# A nanobody against a DUF1840 domain-containing protein from Burkholderiales

Target sequence: MLYKFKSKATGDLIMLEPNGRRVLQLIGKSPDPTGIIQPAQMPAAIAALEAAVAQEEAEHKAAEQEAEAKGEKLPPKADTVSLRQRAVPFIDMLRRSEAAGHDVVWGV

Starting nanobody: EVQLVESGGGLVQAGESLRLSCAASGSITKILMMGWYRQPPGKQREGVAAIFHGGMEMYAESVKGRFAISKANAKNTVYLQMNSLRPEDTAVYYCKVIDNDRSYWGQGTQVTVSS

Predicted complex (target, then binder):
Amino acid sequence: MLYKFKSKATGDLIMLEPNGRRVLQLIGKSPDPTGIIQPAQMPAAIAALEAAVAQEEAEHKAAEQEAEAKGEKLPPKADTVSLRQRAVPFIDMLRRSEAAGHDVVWGV
Amino acid sequence: EVQLVESGGGLVQAGESLRLSCAASGSITKILMMGWYRQPPGKQREGVAAIFHGGMEMYAESVKGRFAISKANAKNTVYLQMNSLRPEDTAVYYCKVIDNDRSYWGQGTQVTVSS
Repeated sequence: MLYKFKSKATGDLIMLEPNGRRVLQLIGKSPDPTGIIQPAQMPAAIAALEAAVAQEEAEHKAAEQEAEAKGEKLPPKADTVSLRQRAVPFIDMLRRSEAAGHDVVWGV
Repeated sequence: EVQLVESGGGLVQAGESLRLSCAASGSITKILMMGWYRQPPGKQREGVAAIFHGGMEMYAESVKGRFAISKANAKNTVYLQMNSLRPEDTAVYYCKVIDNDRSYWGQGTQVTVSS
């Protein structure tokens, strides 16, 4: 199950459903099967994604520092791709689409 | 509030065509998307086709080349032309509209395709 995001400014972006649902929630969109982001909404969406990436990285760094202080190792995050890695292609799509004045859509 | 009325469903033989219509009415602000979803018997609702205010169209892979979406902006109406129908296209078909920031759904129309 996949999200397929389209814009006239870029090639298509495909995400696994959990990843697509996460990025849509972060930008304040319902994880509905169909939706649209207009160019005027893209600056806020990009800012929300960048803030969420920064928060995840700060939390991971703090957890590493606390574990090191206790002489422990954090369990590795099994089989997960960081939010930065998931969000960067979507942020790039939004930046290019905003610059070109084109919507980003998904839904089938 | 926006109300959606679907029509055009029915029983047809495999290989035949149907055209679904969905008219939006009520307190419409700005329709950004009109589209169709379907729920096959015993399965989850899935996307079929969508048309966006900028003219972009999307189709599920299973219907590309057979289904065509279109709209009549003056009537706030979306259409789904369904050609070369197959038994697996049997489902309740739902209209969806995004008006400004709100999503609205129709009540559904049954499409049954017999072999």

The site combined strand residues of the target (K4, K6, G35, I36, V105, W106) with nearby loop residues, including K8, D32, T34, Q38, D103 and V108. The nanobody's CDR1 met target T34, I36 and Q38, while CDR2 reached from T34 across to the target's two ends. Framework Y37 hydrogen-bonded to target T34, and CDR3 packed against that same threonine.

Residues are numbered sequentially along each chain, without an antibody numbering scheme, and all mutations are in the nanobody. All structures and changes in binding described here were computed, and none was measured. Each variant was built on the current lead, the best design up to that point, and compared with it.

## Across the three CDRs

M56Q with M58F sharply decreased predicted affinity. In the starting design, these CDR2 methionines covered target K6 and V105, with M56 also reaching target S7 and K8, and M58 reaching target W106 and V108. The variant had no reliable pose, so the effects of the polar amide and the rigid ring could not be separated.

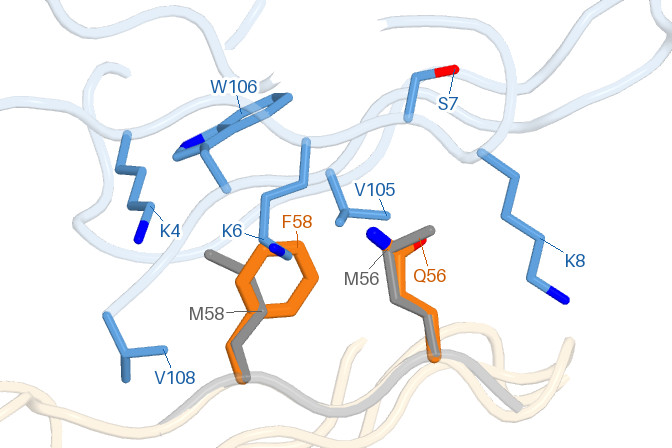
M56Q and M58F laid onto the earlier pose near target K6, V105 and W106, with old side chains gray, new ones orange and target residues blue. Throughout, dashed lines are the polar contacts of just the one model drawn; the text counts only contacts that most of the models share.

K96N with D101Y, both in CDR3, lowered predicted affinity. K96 had only grazed target D32, P33 and T34, and D101 had grazed target Q41. No dependable complex emerged, though removing a positive charge near target D32 may have contributed.

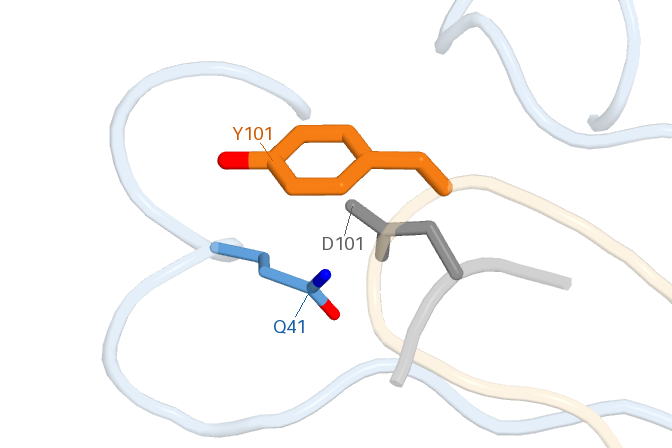
D101Y beside target Q41.

Predicted affinity also fell with K96S and S103K. This pair moved a lysine between two CDR3 positions that lightly touched target D32. The pose was uncertain, and the new lysine apparently did not make up for the residues replaced.

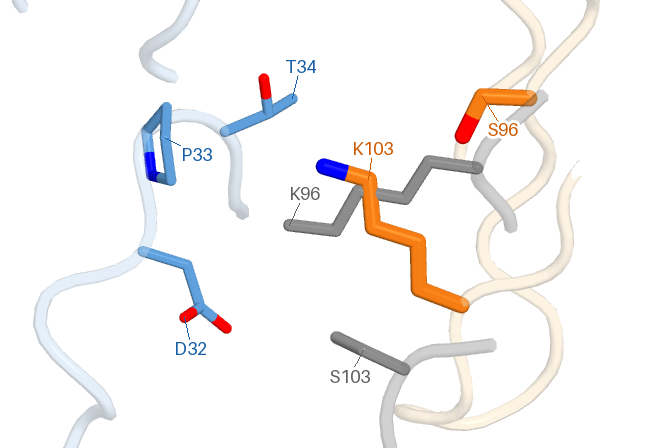
K96S and S103K near target D32, P33 and T34.

L32F with F52Y caused a large decrease in predicted affinity. L32 in CDR1 had packed against target I36 and Q38, and F52 in CDR2 against target T34, I36 and V105. Adding a ring and a hydroxyl around target I36 may have crowded this largely nonpolar patch, but the variant could not be placed with confidence.

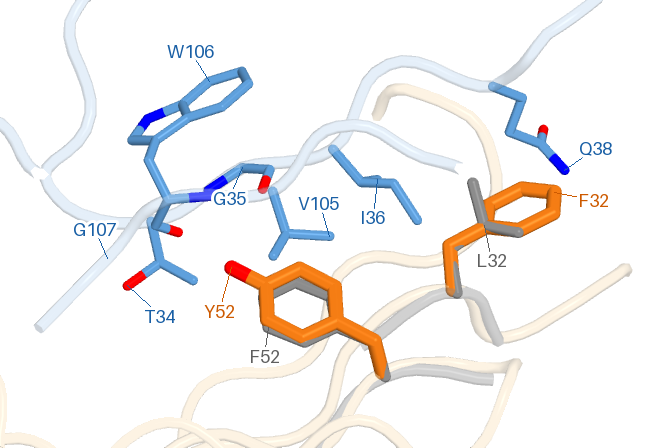
L32F and F52Y laid onto the earlier pose near target T34, I36, Q38 and V105.

L32V on its own decreased predicted affinity and left the binding geometry unresolved. Valine is shorter than leucine and branches closer to the backbone, so it probably fitted less well against target I36 and Q38.

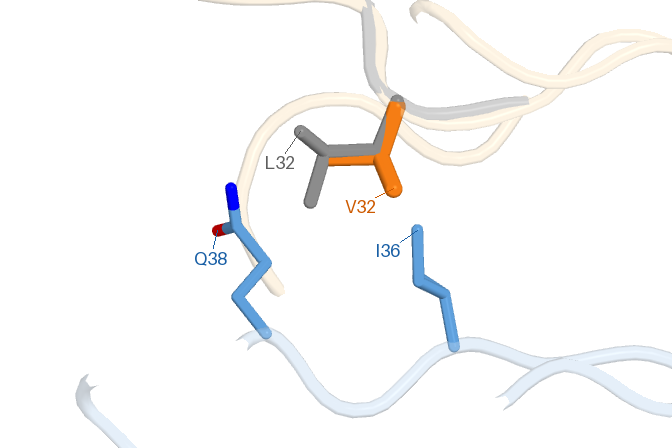
L32V laid onto the earlier pose beside target I36 and Q38.

With M58W and K96G, predicted affinity dropped steeply. A bulky indole replaced the flexible chain lying on target K6, V105, W106 and V108, while the side chain near target D32 was removed altogether. Without a trustworthy pose, either mutation could have been responsible.

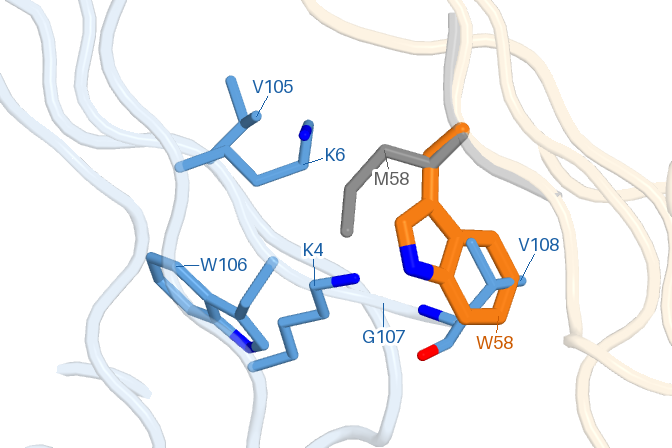
M58W laid onto the earlier pose near target K6, V105, W106 and V108.

Y59F left predicted affinity essentially unchanged. This CDR2 position only brushed target V108 with either ring, suggesting that the hydroxyl contributed little. The starting design remained the current lead.

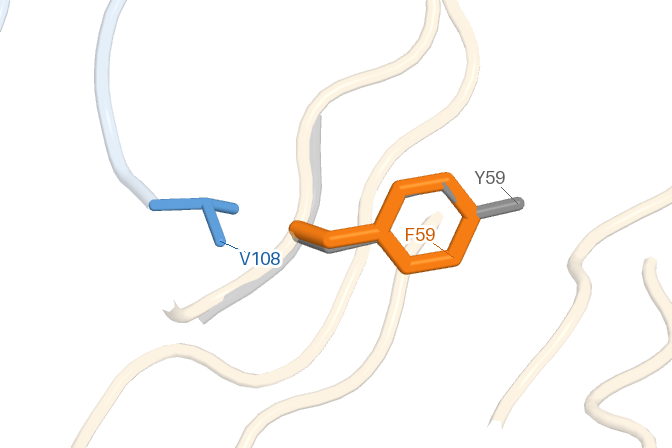
Y59F beside target V108.

## CDR3 and target residues 32 to 36

I98L with S103R increased predicted affinity. Where serine had hardly reached target D32, R103 packed against it, formed a salt bridge with it and hydrogen-bonded to the backbone of target T34. Arginine's length and its charged group, rich in hydrogen-bond donors, suit such a pair of partners. L98 gave up packing on target T34 for faint contact with target G35 and I36, and nanobody Y37 lost its packing on target P33. Both mutations were carried forward.

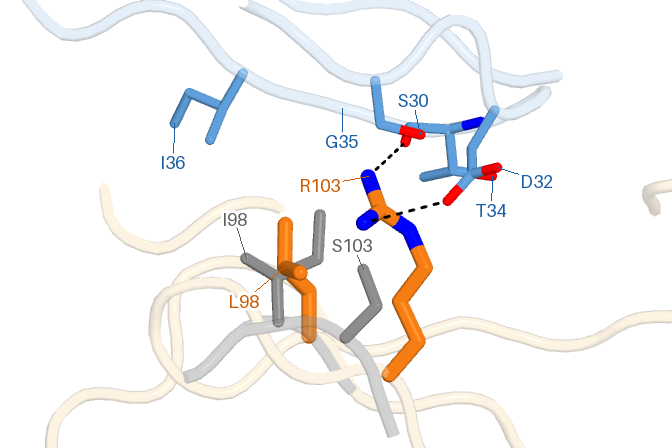
I98L and S103R near target D32, T34, G35 and I36.

The reversion L98I made no appreciable difference to predicted affinity. Isoleucine regained the packing on target T34, to little effect. Because this variant retained R103, it pointed to the arginine as the source of the preceding gain. The current lead kept L98.

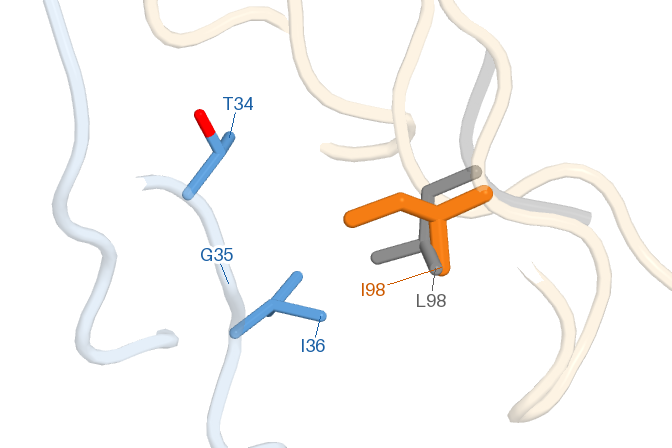
L98I near target T34, G35 and I36.

## CDR2 and its neighbours along the strands

M58F alone decreased predicted affinity. The ring kept methionine's contacts with target K6, V105, W106 and V108 and added target G107. These contacts did not explain the loss.

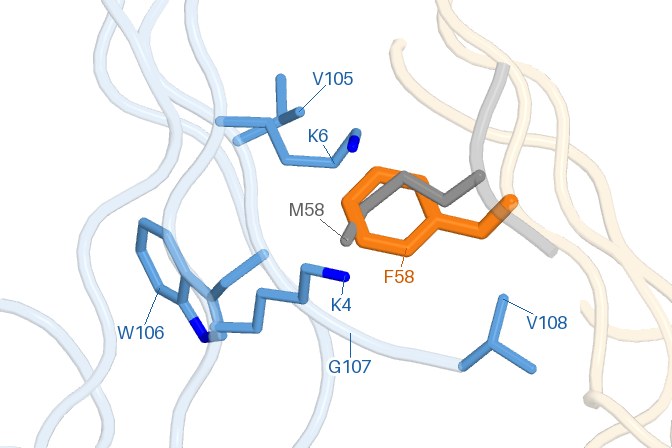
M58F near target K6, V105, W106, G107 and V108.

Combining H53R with M58F raised predicted affinity. The hydrogen bond from H53 to target D103 became a salt bridge from R53, F58 again reached target G107, and nanobody F52 gained packing on target G35. Only H53R distinguished this variant from the previous one, so the arginine probably drove the gain by pairing a full positive charge with the aspartate. Both mutations entered the current lead.

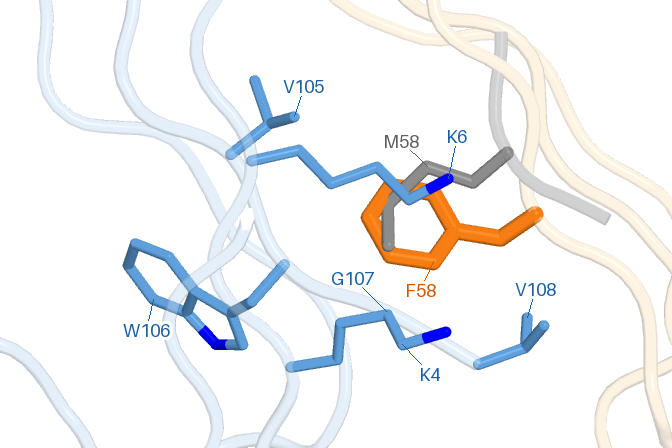
M58F, in the variant with H53R, near target K6, V105, W106, G107 and V108.

M56K with Y59K greatly reduced predicted affinity. M56 had lain against target K6, S7, K8 and V105, whereas Y59 had been peripheral. Two added positive charges on a face meeting target lysines could be repulsive, although no reliable structure was available to support this.

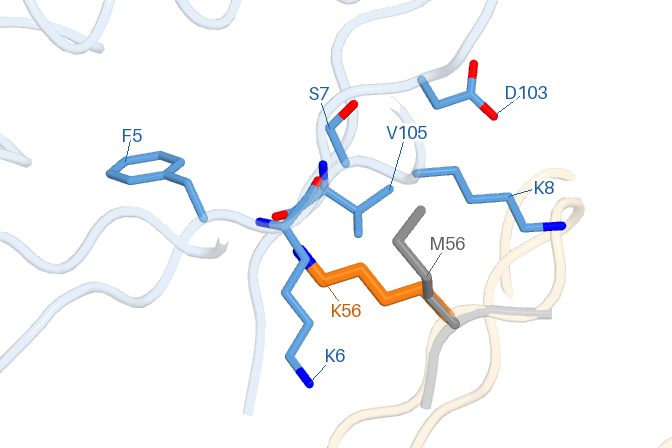
M56K laid onto the earlier pose near target K6, S7, K8 and V105.

A large decrease in predicted affinity followed F52I with R103S. The pair removed the ring spanning target T34, G35, I36 and V105, along with the arginine that engaged target D32 and the T34 backbone. The pose became uncertain, and both losses may have mattered.

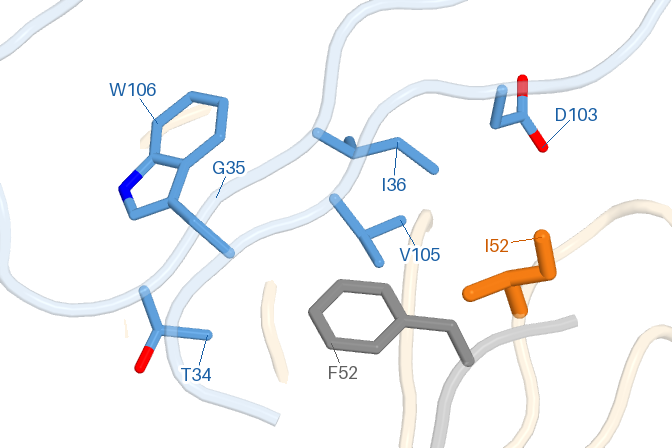
F52I near target T34, G35, I36 and V105.

G54A with F58L likewise lowered predicted affinity by a wide margin, with no convincing pose. The backbone of G54 had hydrogen-bonded to target K8, and glycine permits loop shapes that alanine disfavors. Leucine also offered less surface than phenylalanine to target K6 and V105 through V108. Neither mutation was tested alone.

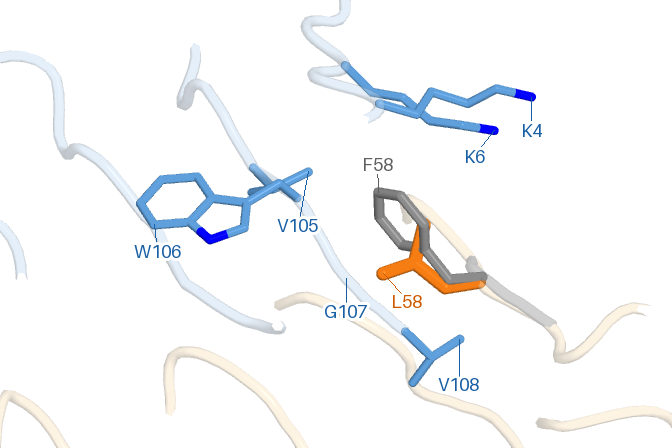
F58L laid onto the earlier pose near target K6, V105, W106 and V108.

## The patch around target I36 and Q38

L32I with Y59F strongly decreased predicted affinity, and the complex could not be modelled reliably. Y59F had been neutral in the starting design, making L32I the likelier cause. Isoleucine shares valine's early branch, which suggested that leucine's shape mattered against target I36 and Q38, beyond hydrophobicity alone.

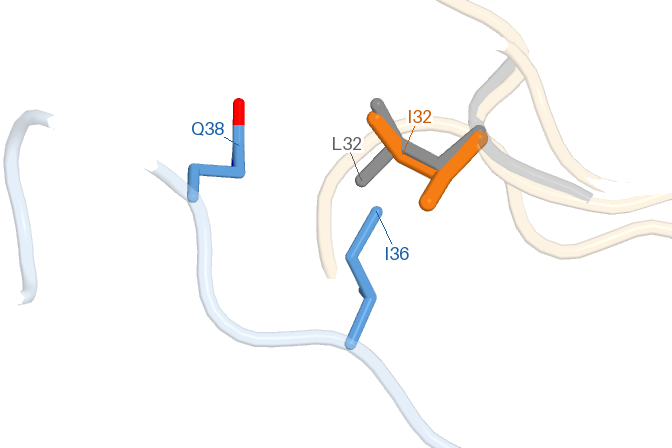
L32I laid onto the earlier pose beside target I36 and Q38.

Predicted affinity fell sharply with R53L. Although the resulting pose was unclear, leucine can offer target D103 neither arginine's salt bridge nor histidine's hydrogen bond. This supported a preference for a polar, ideally positive, partner for that aspartate.

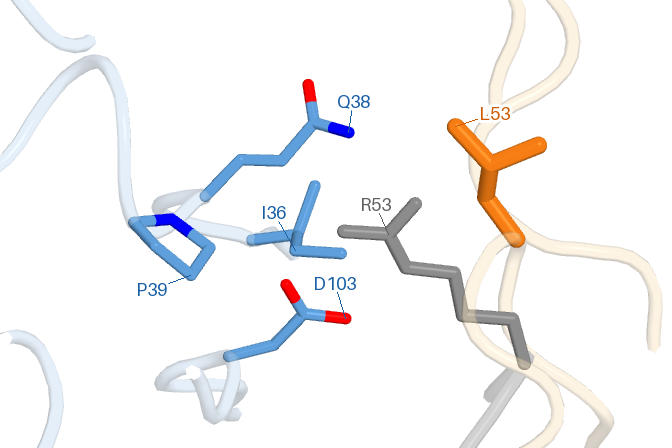
R53L near target I36, Q38, P39 and D103.

## Target K6, V105 and the two aspartates

F58N with R103S produced a large drop in predicted affinity. A small polar amide replaced the ring on target K6 and V105 through V108, and serine gave up arginine's links to target D32 and T34. With no credible pose, the loss could not be divided between them.

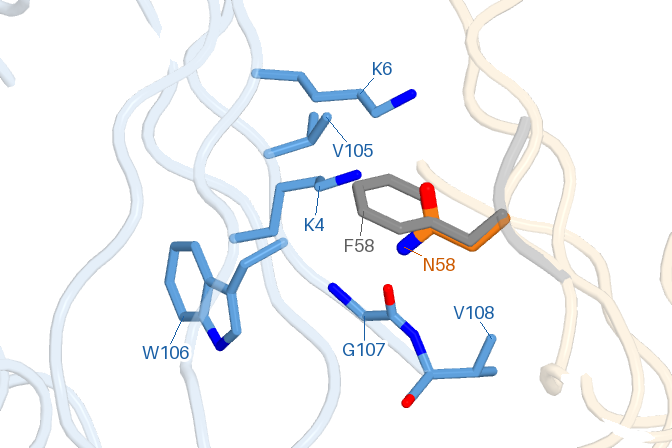
F58N laid onto the earlier pose near target K6, V105, W106 and V108.

M56Q increased predicted affinity. Glutamine kept the packing on target K6 and V105 but lost that on target S7 and K8, and nanobody K64 no longer sat close to the like charge of target K4. A neutral amide may suit this lysine-rich edge, and reduced repulsion may have helped, but neither explanation was established. M56Q was carried forward. It now sat alongside M58F, the very pairing that had fared badly before H53R, I98L and S103R were present.

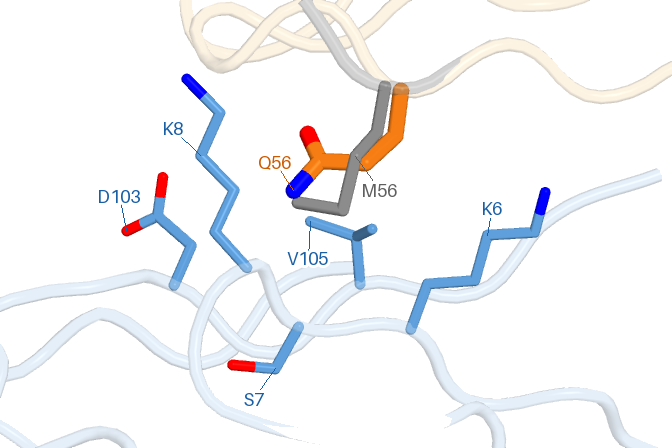
M56Q near target K6, S7, K8 and V105.

R53Y with R103Y decreased predicted affinity substantially. In the current lead, R53 formed a salt bridge with target D103 and a hydrogen bond to target Q38, while R103 bonded to the backbone of target T34 but no longer bridged to target D32. The variant had no dependable pose. Tyrosine can donate a hydrogen bond, but probably could not replace arginine's charge and flexible reach at one or both positions.

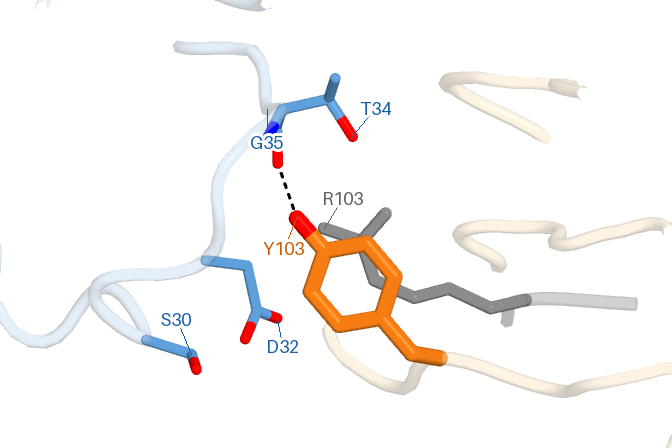
R103Y near target S30, D32, T34 and G35.

## What the target wants

The best design overall carried H53R, M56Q, M58F, I98L and S103R. Its predicted affinity was far higher than that of the starting nanobody, and its interface was modelled with moderate confidence.

Final nanobody: EVQLVESGGGLVQAGESLRLSCAASGSITKILMMGWYRQPPGKQREGVAAIFRGGQEFYAESVKGRFAISKANAKNTVYLQMNSLRPEDTAVYYCKVLDNDRRYWGQGTQVTVSS

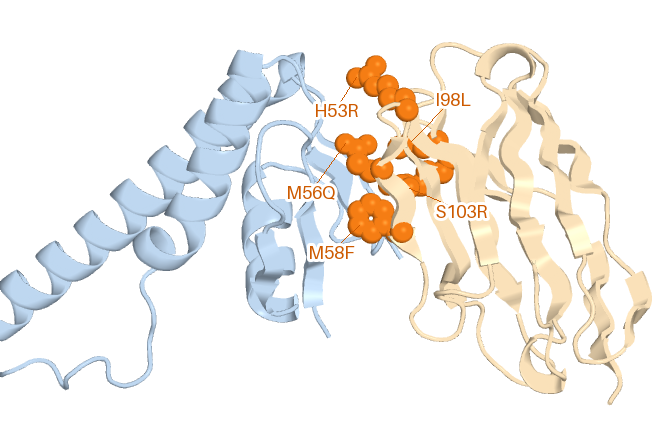
The whole final complex, with the target pale blue, the nanobody pale orange and side chains that differ from the start as orange spheres.

The predictions favored a nonpolar center flanked by positive charges facing the target's aspartates. The best-supported gains came from arginine at nanobody position 53, against target D103 and Q38, and at position 103, against the target T34 backbone. In the final model, nanobody K96 supplied the salt bridge to target D32. Every variant that replaced it fared worse, though each also carried a second mutation.

In the center, the predictions favored keeping L32 against target I36 and Q38, and F52 across target T34 to I36, V105 and W106. Nanobody M33 and Y37 held target T34, and the G54 backbone bonded to target K8, although none of these was varied alone. Over target K6 and V105, glutamine at 56 and phenylalanine at 58 worked in the final background, but the ring showed no benefit of its own. Position 59 tolerated either tyrosine or phenylalanine, and position 98 either leucine or isoleucine.

The predictions argued against valine or isoleucine at 32 and against leucine at 53. With less certainty, because the mutations came in pairs, they also disfavored extra lysines near target K6 and K8, loss of R103, replacement of F52 or G54, and tryptophan, leucine or asparagine at 58.